# Designing a nanobody against a WYL domain-containing protein

The target was a WYL domain-containing protein from Paenibacillaceae, possibly one domain of it: MPDKYIGQVIQIIYQDAKGIITKRIIRVWKIVDGKAIAYDFDKKARRPFRVDRILAVRPVGNPYAS

The starting nanobody, numbered sequentially like the target, was: QVQLQESGGGLVQAGGSLRLSCAVSGSVSSIRMTGWYRQAPGKQREFVASIRSGGSTRYRDSVKGRFTISRDNAKNTVYLQMNSLKPEDTAVYYCNAFLLRGGNFDDARYYWGQGTQVTVSS

The predicted pose of the binder on its target:
């Protein structure tokens, strides 16, 4: 998770602790201690996302991932 | 377009070791992550370990220090070395792979092997 995404609305492919893989739309506020603190648009809540669980990232509207 | 075949399961006494293999074929250059999951009877499938195309690894907490995931790119094979096995490690172990076709975030594909049984006797 590069710092360049802080403040942006991005899509992620996220693998949770149970191994379930989902797509999320989030807005990253900060990255601290290996976690992205972000607003999760699907859950309508601020949530921590472990950076080591993010499988792919893109800005909204860009079809290509990094 | 990706095929996964697990091998290396079997019966082992507690404290023993096994090495699982996952042979990967097909469109392998698009794979971003290969991993292992397991499922015991009556339980949900659970994450065990994963390795990303860049080489970084991740483990379920209960297996850290006992299991090691690795990759041999020349053989397109991912391994799970399982040491200090315990009866609670008994499960069917599944290999999986995650890829983006053409790097397209909207074209994510997930592939699963058929599984290999690991039984740890006390």
């Amino acid at each position: 998770m590069p710092d360049k995404y802080i403040g942006q609305v991005i899509q992620i492919i996220y693998q949770d602790a149970k191994g379930i893989i989902t797509k999320r739309i989030i807005r990253v506020w900060k990255i601290v201690d290996g976690k992205a603190i972000a607003y999760d648009f699907d859950k309508k809540a601020r949530r921590p996302f472990r950076v080591d669980r993010i499988l792919a990232v893109r800005p909204v509207g860009n079809p290509y991932a990094s | 377009q990706v095929q996964l075949q697990e091998s290396g399961g079997g019966l082992v006494q507690a404290g023993g070791s096994l090495r699982l293999s996952c042979a990967v074929s097909g469109s392998v250059s698009s794979i971003r992550m290969t991993g292992w999951y397991r499922q015991a009877p009556g339980k949900q499938r659970e994450f065990v370990a994963s390795i990303r195309s860049g080489g970084s690894t991740r483990y379920r907490d209960s297996v850290k220090g006992r299991f090691t995931i690795s990759r041999d790119n020349a053989k397109n094979t991912v391994y799970l070395q399982m040491n200090s096995l315990k009866p609670e490690d008994t499960a069917v172990y599944y290999c999986n792979a995650f890829l983006l076709r053409g790097g397209n975030f909207d074209d994510a594909r997930y592939y699963w092997g058929q599984g290999t049984q690991v039984t740890v006797s006390s």

All structures here, and the effects of all sequence changes, were computed rather than measured.

## CDR3 against the target's strands and C-terminal loop

The first step was D106N, in CDR3. Benchmarked against the parent sequence (the best design so far), the variant ranked lower for predicted binding. Binder D106 had formed a salt bridge with R58, on a strand of the target. Asparagine has nearly the same shape and still made a hydrogen bond to that arginine, so the missing negative charge was the likely cause.

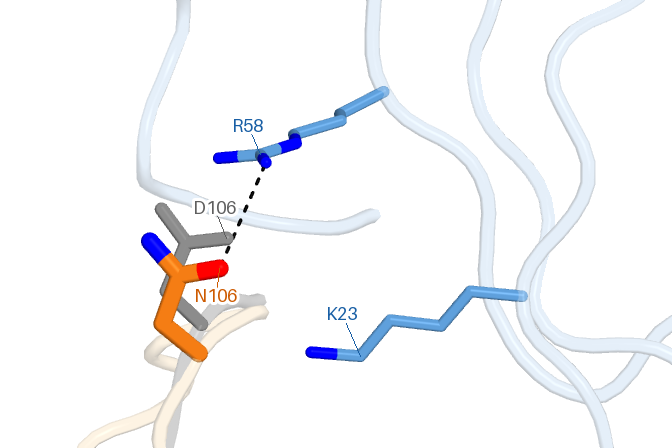
D106N beside target K23 and R58, with the old side chain in gray, the new one in orange and target residues in blue. Here and below, any dashes link polar atoms that lie close in one sampled model; the discussion ignores those that don't recur across predictions.

Once D106L was made instead, the binder was predicted to grip the target more loosely than the parent sequence did. Leucine only grazed target K23, R58 and P63. Framework residue F47 gained a contact with target G19, which apparently did not make up for the lost salt bridge.

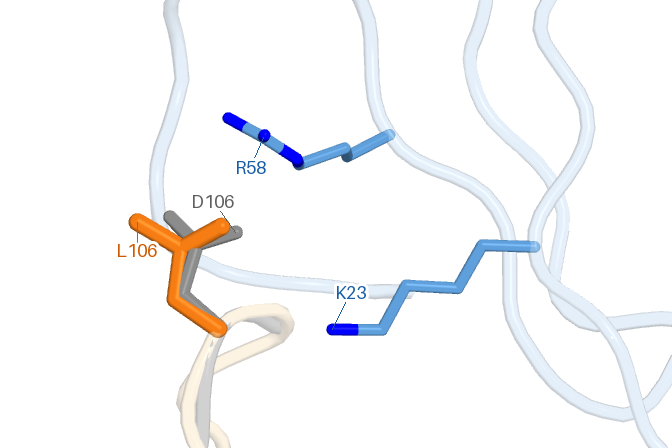
D106L beside target K23 and R58.

The next step, F98Y/F105I, gave a variant expected to show far weaker binding than the parent sequence. Binder F98 had rested on target I13 and L55. Binder F105 had lain against target Q11, I12, I13, K23, A56, V57, R58 and A65, while its backbone hydrogen-bonded to K23 and P63. The variant could not be placed reliably on the target, and with both rings altered, neither change could be blamed alone.

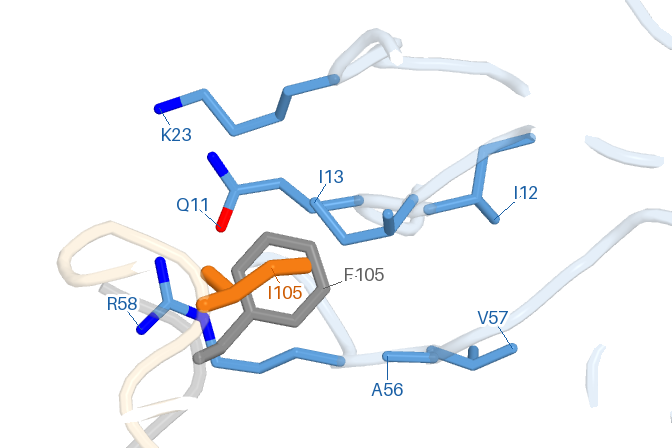
The F105I change, with target Q11, I12, I13, K23, A56, V57 and R58.

One would expect the F98S variant, compared with the parent sequence, to bind much more weakly. No dependable bound structure emerged. Serine is small and polar, and probably could not cover target I13 and L55 as the phenyl ring had.

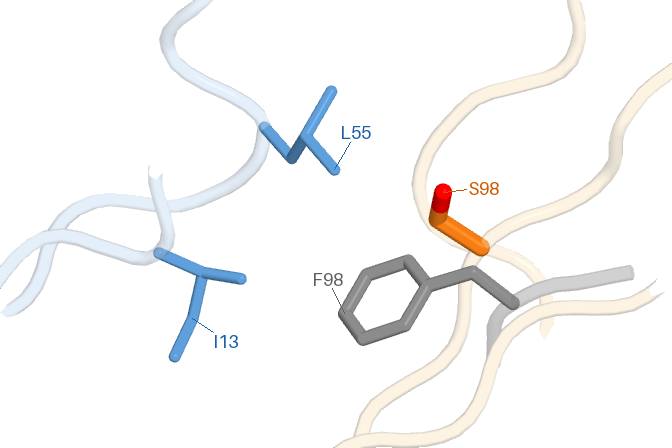
F98S beside target I13 and L55.

Following D106S, predicted binding was sharply reduced, and the binder's position was again uncertain. Like asparagine and leucine, serine lacks the charge to pair with target R58, although the contacts did not explain why it fared worst. The parent sequence kept D106.

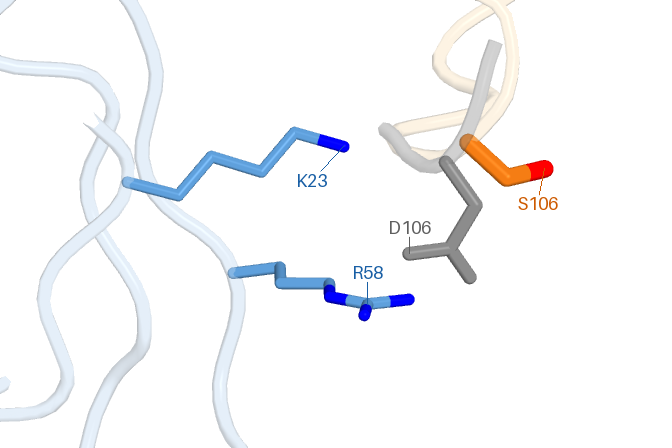
D106S beside target K23 and R58.

Set against the parent sequence, the G103D variant ranked lower for predicted binding. Binder G103 had shared a backbone hydrogen bond with A65 in the target's C-terminal loop. Aspartate may have brought an unwelcome charge or altered the shape of CDR3, but the modelled complex was too uncertain to tell.

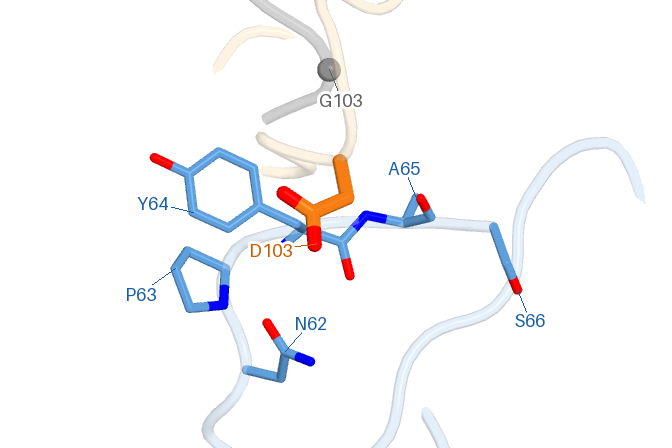
G103D laid onto the earlier design's pose, near target P63, Y64, A65 and S66.

## CDR2 beside the target's helix

With R52D in place, the binder was predicted to grip about as tightly as the parent sequence. Binder R52 had hydrogen-bonded to the backbone of target D52 and I54, whereas the shorter aspartate only brushed this region. Elsewhere, binder F47 settled on target K18 and G19, and binder S50 replaced Y37 as the hydrogen-bond partner of target Q15. These shifts may have offset the loss. The change was not retained.

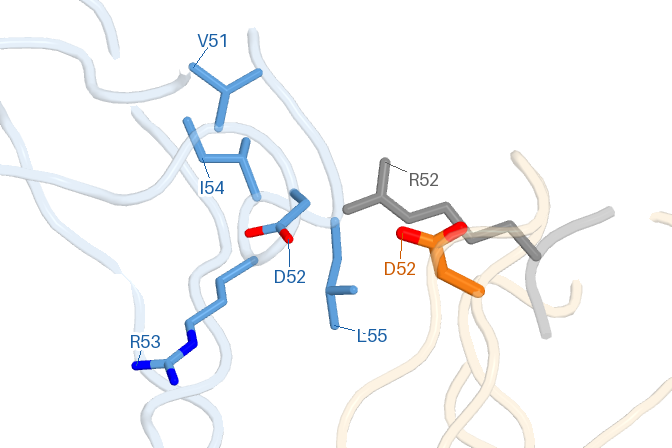
Binder R52D beside target D52, R53, I54 and L55.

## CDR3 around target I13 and I21

The next step was Y110Q, and the variant was expected to show stronger binding than the parent sequence. Tyrosine and glutamine both lay against target I21, so the local contact did not explain the gain. Binder R32 acquired a hydrogen bond to the backbone of target L55, and binder F47 met target G19. Binder R58 left target D52 and bonded to the backbone of target Q15. Removing the bulky ring may have let the nanobody seat itself differently. Y110Q was carried forward.

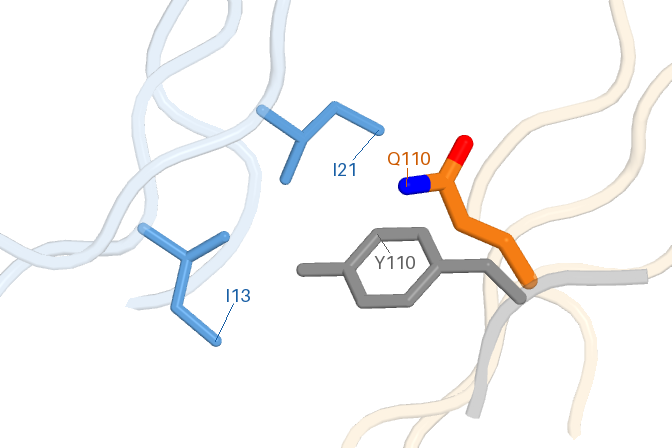
Y110Q beside target I13 and I21.

One would expect the F98Y/N104I variant to bind more tightly than this new parent sequence. Binder Y98 covered target I13, I21 and L55, just as F98 had come to do. Binder N104 had only skimmed target P63 and Y64, whereas isoleucine packed against Y64, a natural partner for a hydrophobic side chain. Binder L100 also reached target I13, although F105 lost its hydrogen bond to target K23.

Both changes were carried forward, and neither could be credited alone. Since tyrosine was acceptable at position 98 here, F105I became the likelier cause of the earlier F98Y/F105I result.

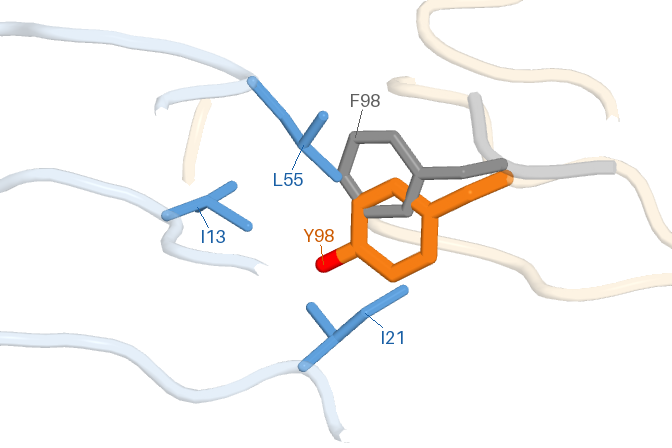
The F98Y change, with target I13, I21 and L55.

## Charge at the CDR2 face

Following R58E in the binder's CDR2, predicted binding was enhanced. The arginine had lain against target D52 and R53, close to the positive charge of the latter. Glutamate formed a salt bridge with target R53 and also touched target A17. Turning a repulsion into an attraction plausibly accounted for the gain, even though binder R52 now sat near target R50 and R53 while hydrogen-bonding to target Q15. R58E joined the parent sequence.

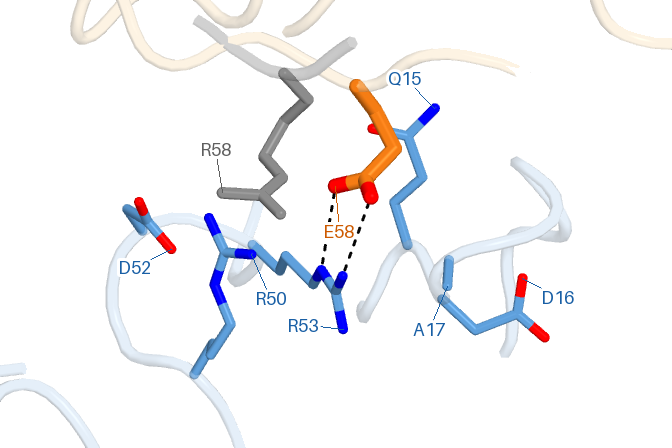
Binder R58E with target Q15, A17, R50, D52 and R53.

## The F105 site and the neighbouring loops

Benchmarked against the parent sequence, the F105E variant ranked far lower for predicted binding. Glutamate made no lasting contact with the target, so the ring's broad packing and the backbone bond to target P63 were lost. So were the bonds from binder R32 to target S66 and from binder G103 to target A65. Although target K23 and R58 border this site, it seemed to need a nonpolar group more than a countercharge.

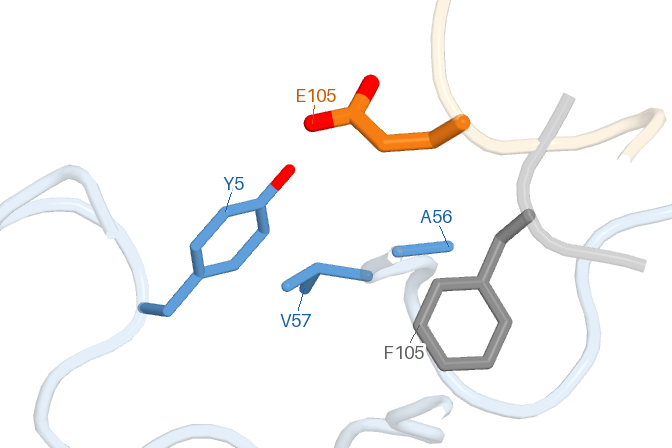
F105E with target Y5, A56 and V57, the old binder laid onto the new pose.

Once R32Y/G102Y was made, the binder was predicted to grip far more loosely than the parent sequence. In CDR1, R32 had hydrogen-bonded to the backbone of target L55 and S66, and tyrosine traded those bonds for packing on target I13, L55 and A56. Binder G102 had lightly touched target Y64, but Y102 found no stable partner, and the bond between binder G103 and target A65 disappeared. Either change, or both, could have disturbed the hold on the target's C-terminal loop.

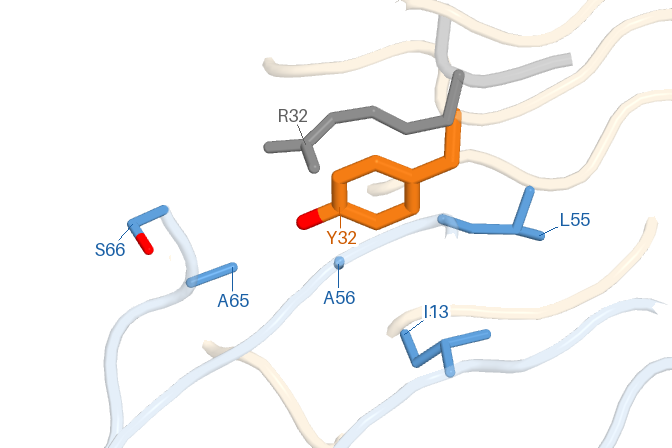
The R32Y change, with target I13, L55, A56, A65 and S66.

## CDR2 at target Q15

The S50Y variant was expected to show much weaker binding than the parent sequence. Binder S50 had hydrogen-bonded to target Q15, whereas tyrosine merely leaned on it, and binder E58 lost contact with target A17. The large ring probably crowded a spot suited to a small polar group.

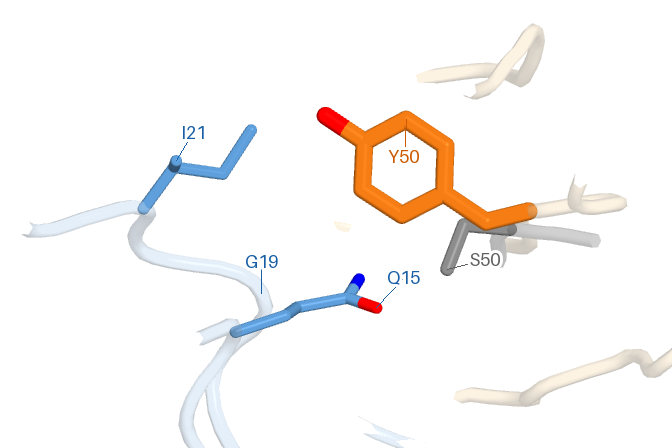
Binder S50Y with target Q15, G19 and I21.

## Side-chain size and polarity in CDR3

One would expect the G103L variant to bind about as tightly as the parent sequence. Leucine preserved the backbone hydrogen bond to target A65 and added no contact. Size alone was therefore an unlikely explanation for the G103D result, though that change had been made in an earlier sequence. Glycine stayed.

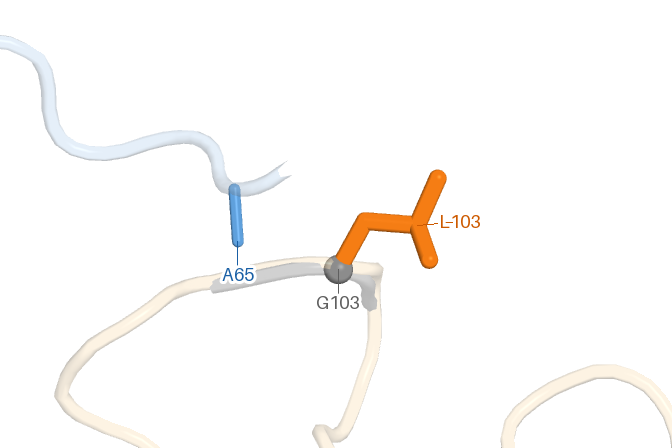
G103L beside target A65.

Following Y98R, predicted binding was greatly reduced, and no reliable bound arrangement was found. Binder Y98 had covered target I13, I21 and L55. Arginine offers bulk, but its charge is poorly matched to these hydrophobic residues. Together with F98S, this suggested a preference for an aromatic ring.

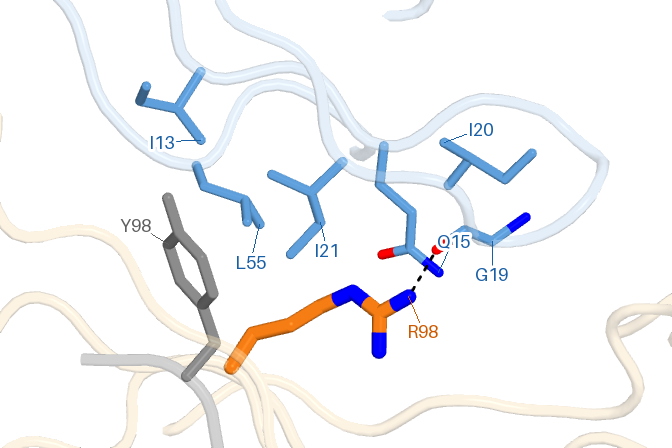
Y98R with target I13, Q15, I21 and L55.

Compared with the parent sequence, the F105L variant ranked lower for predicted binding. Leucine kept the backbone bond to target P63 and much of the packing, but no longer reached target I12 or V57. The loss was milder than with glutamate, as would follow if leucine had suitable chemistry but filled the site incompletely.

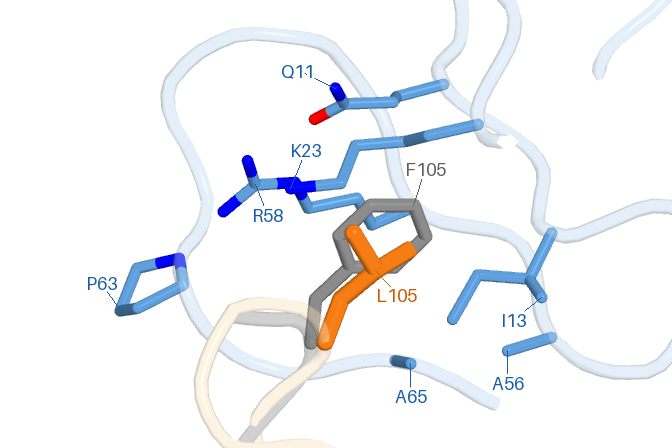
F105L with target Q11, I13, K23, A56, R58, P63 and A65.

With Y59E/F105N, the binder was predicted to grip far more loosely than the parent sequence. In CDR2, Y59 had only grazed target A17, and glutamate made no persistent contact. Binder N105 merely brushed target A56, V57 and R58, and the binder's bonds to target P63, A65 and S66 were lost. The resemblance to F105E pointed toward F105N, but a contribution from Y59E could not be excluded.

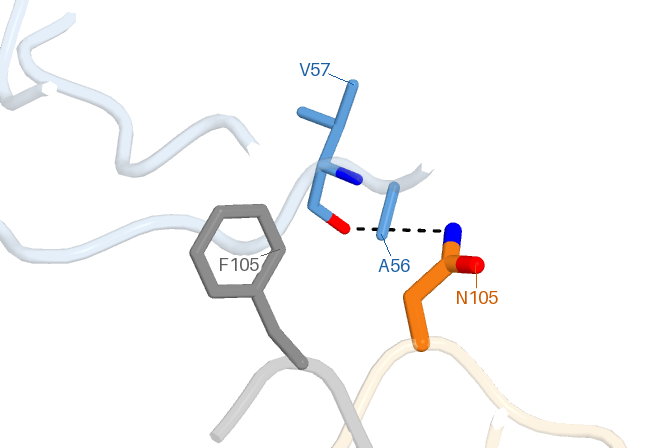
The F105N change with target A56 and V57, the old binder laid onto the new pose.

## The interface as a whole

The best design carried F98Y/N104I, Y110Q and R58E. It ranked far above the starting nanobody for predicted binding, and its interface was modelled with confidence.

Its sequence was: QVQLQESGGGLVQAGGSLRLSCAVSGSVSSIRMTGWYRQAPGKQREFVASIRSGGSTEYRDSVKGRFTISRDNAKNTVYLQMNSLKPEDTAVYYCNAYLLRGGIFDDARQYWGQGTQVTVSS

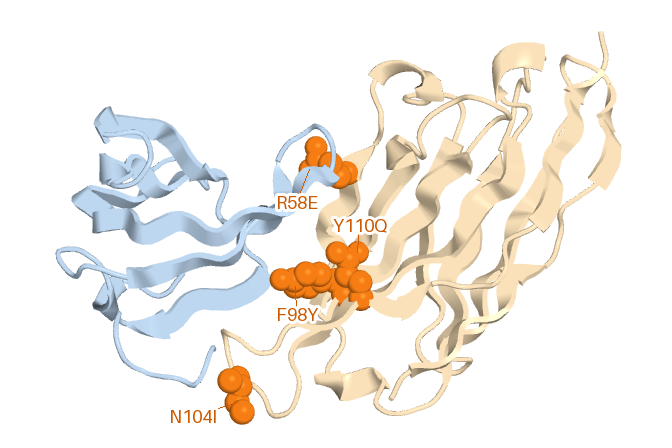
The final complex, with the target in pale blue, the binder in pale orange and side chains that differ from the start as orange spheres.

The predictions favored an interface built on two aromatic residues of the binder's CDR3: phenylalanine at 105, filling the site between target Q11–I13, K23 and A56–R58, and tyrosine or phenylalanine at 98, covering target I13, I21 and L55. They also favored acidic side chains opposite the target's basic ones, with binder D106 facing target K23 and R58, and binder E58 facing target R53. Small, polar binder S50 suited target Q15, while binder R32, G103 and F105 held the backbone of the target's C-terminal loop. Glutamine was preferred to tyrosine at binder position 110. Binder I104 against target Y64 belonged to a favorable pair of changes but was never tested alone.

The predictions argued against small or charged residues at binder position 98, smaller or polar ones at 105, loss of the charge at 106, a bulky ring at 50, aspartate at 103, and tyrosines at 32 and 102 together.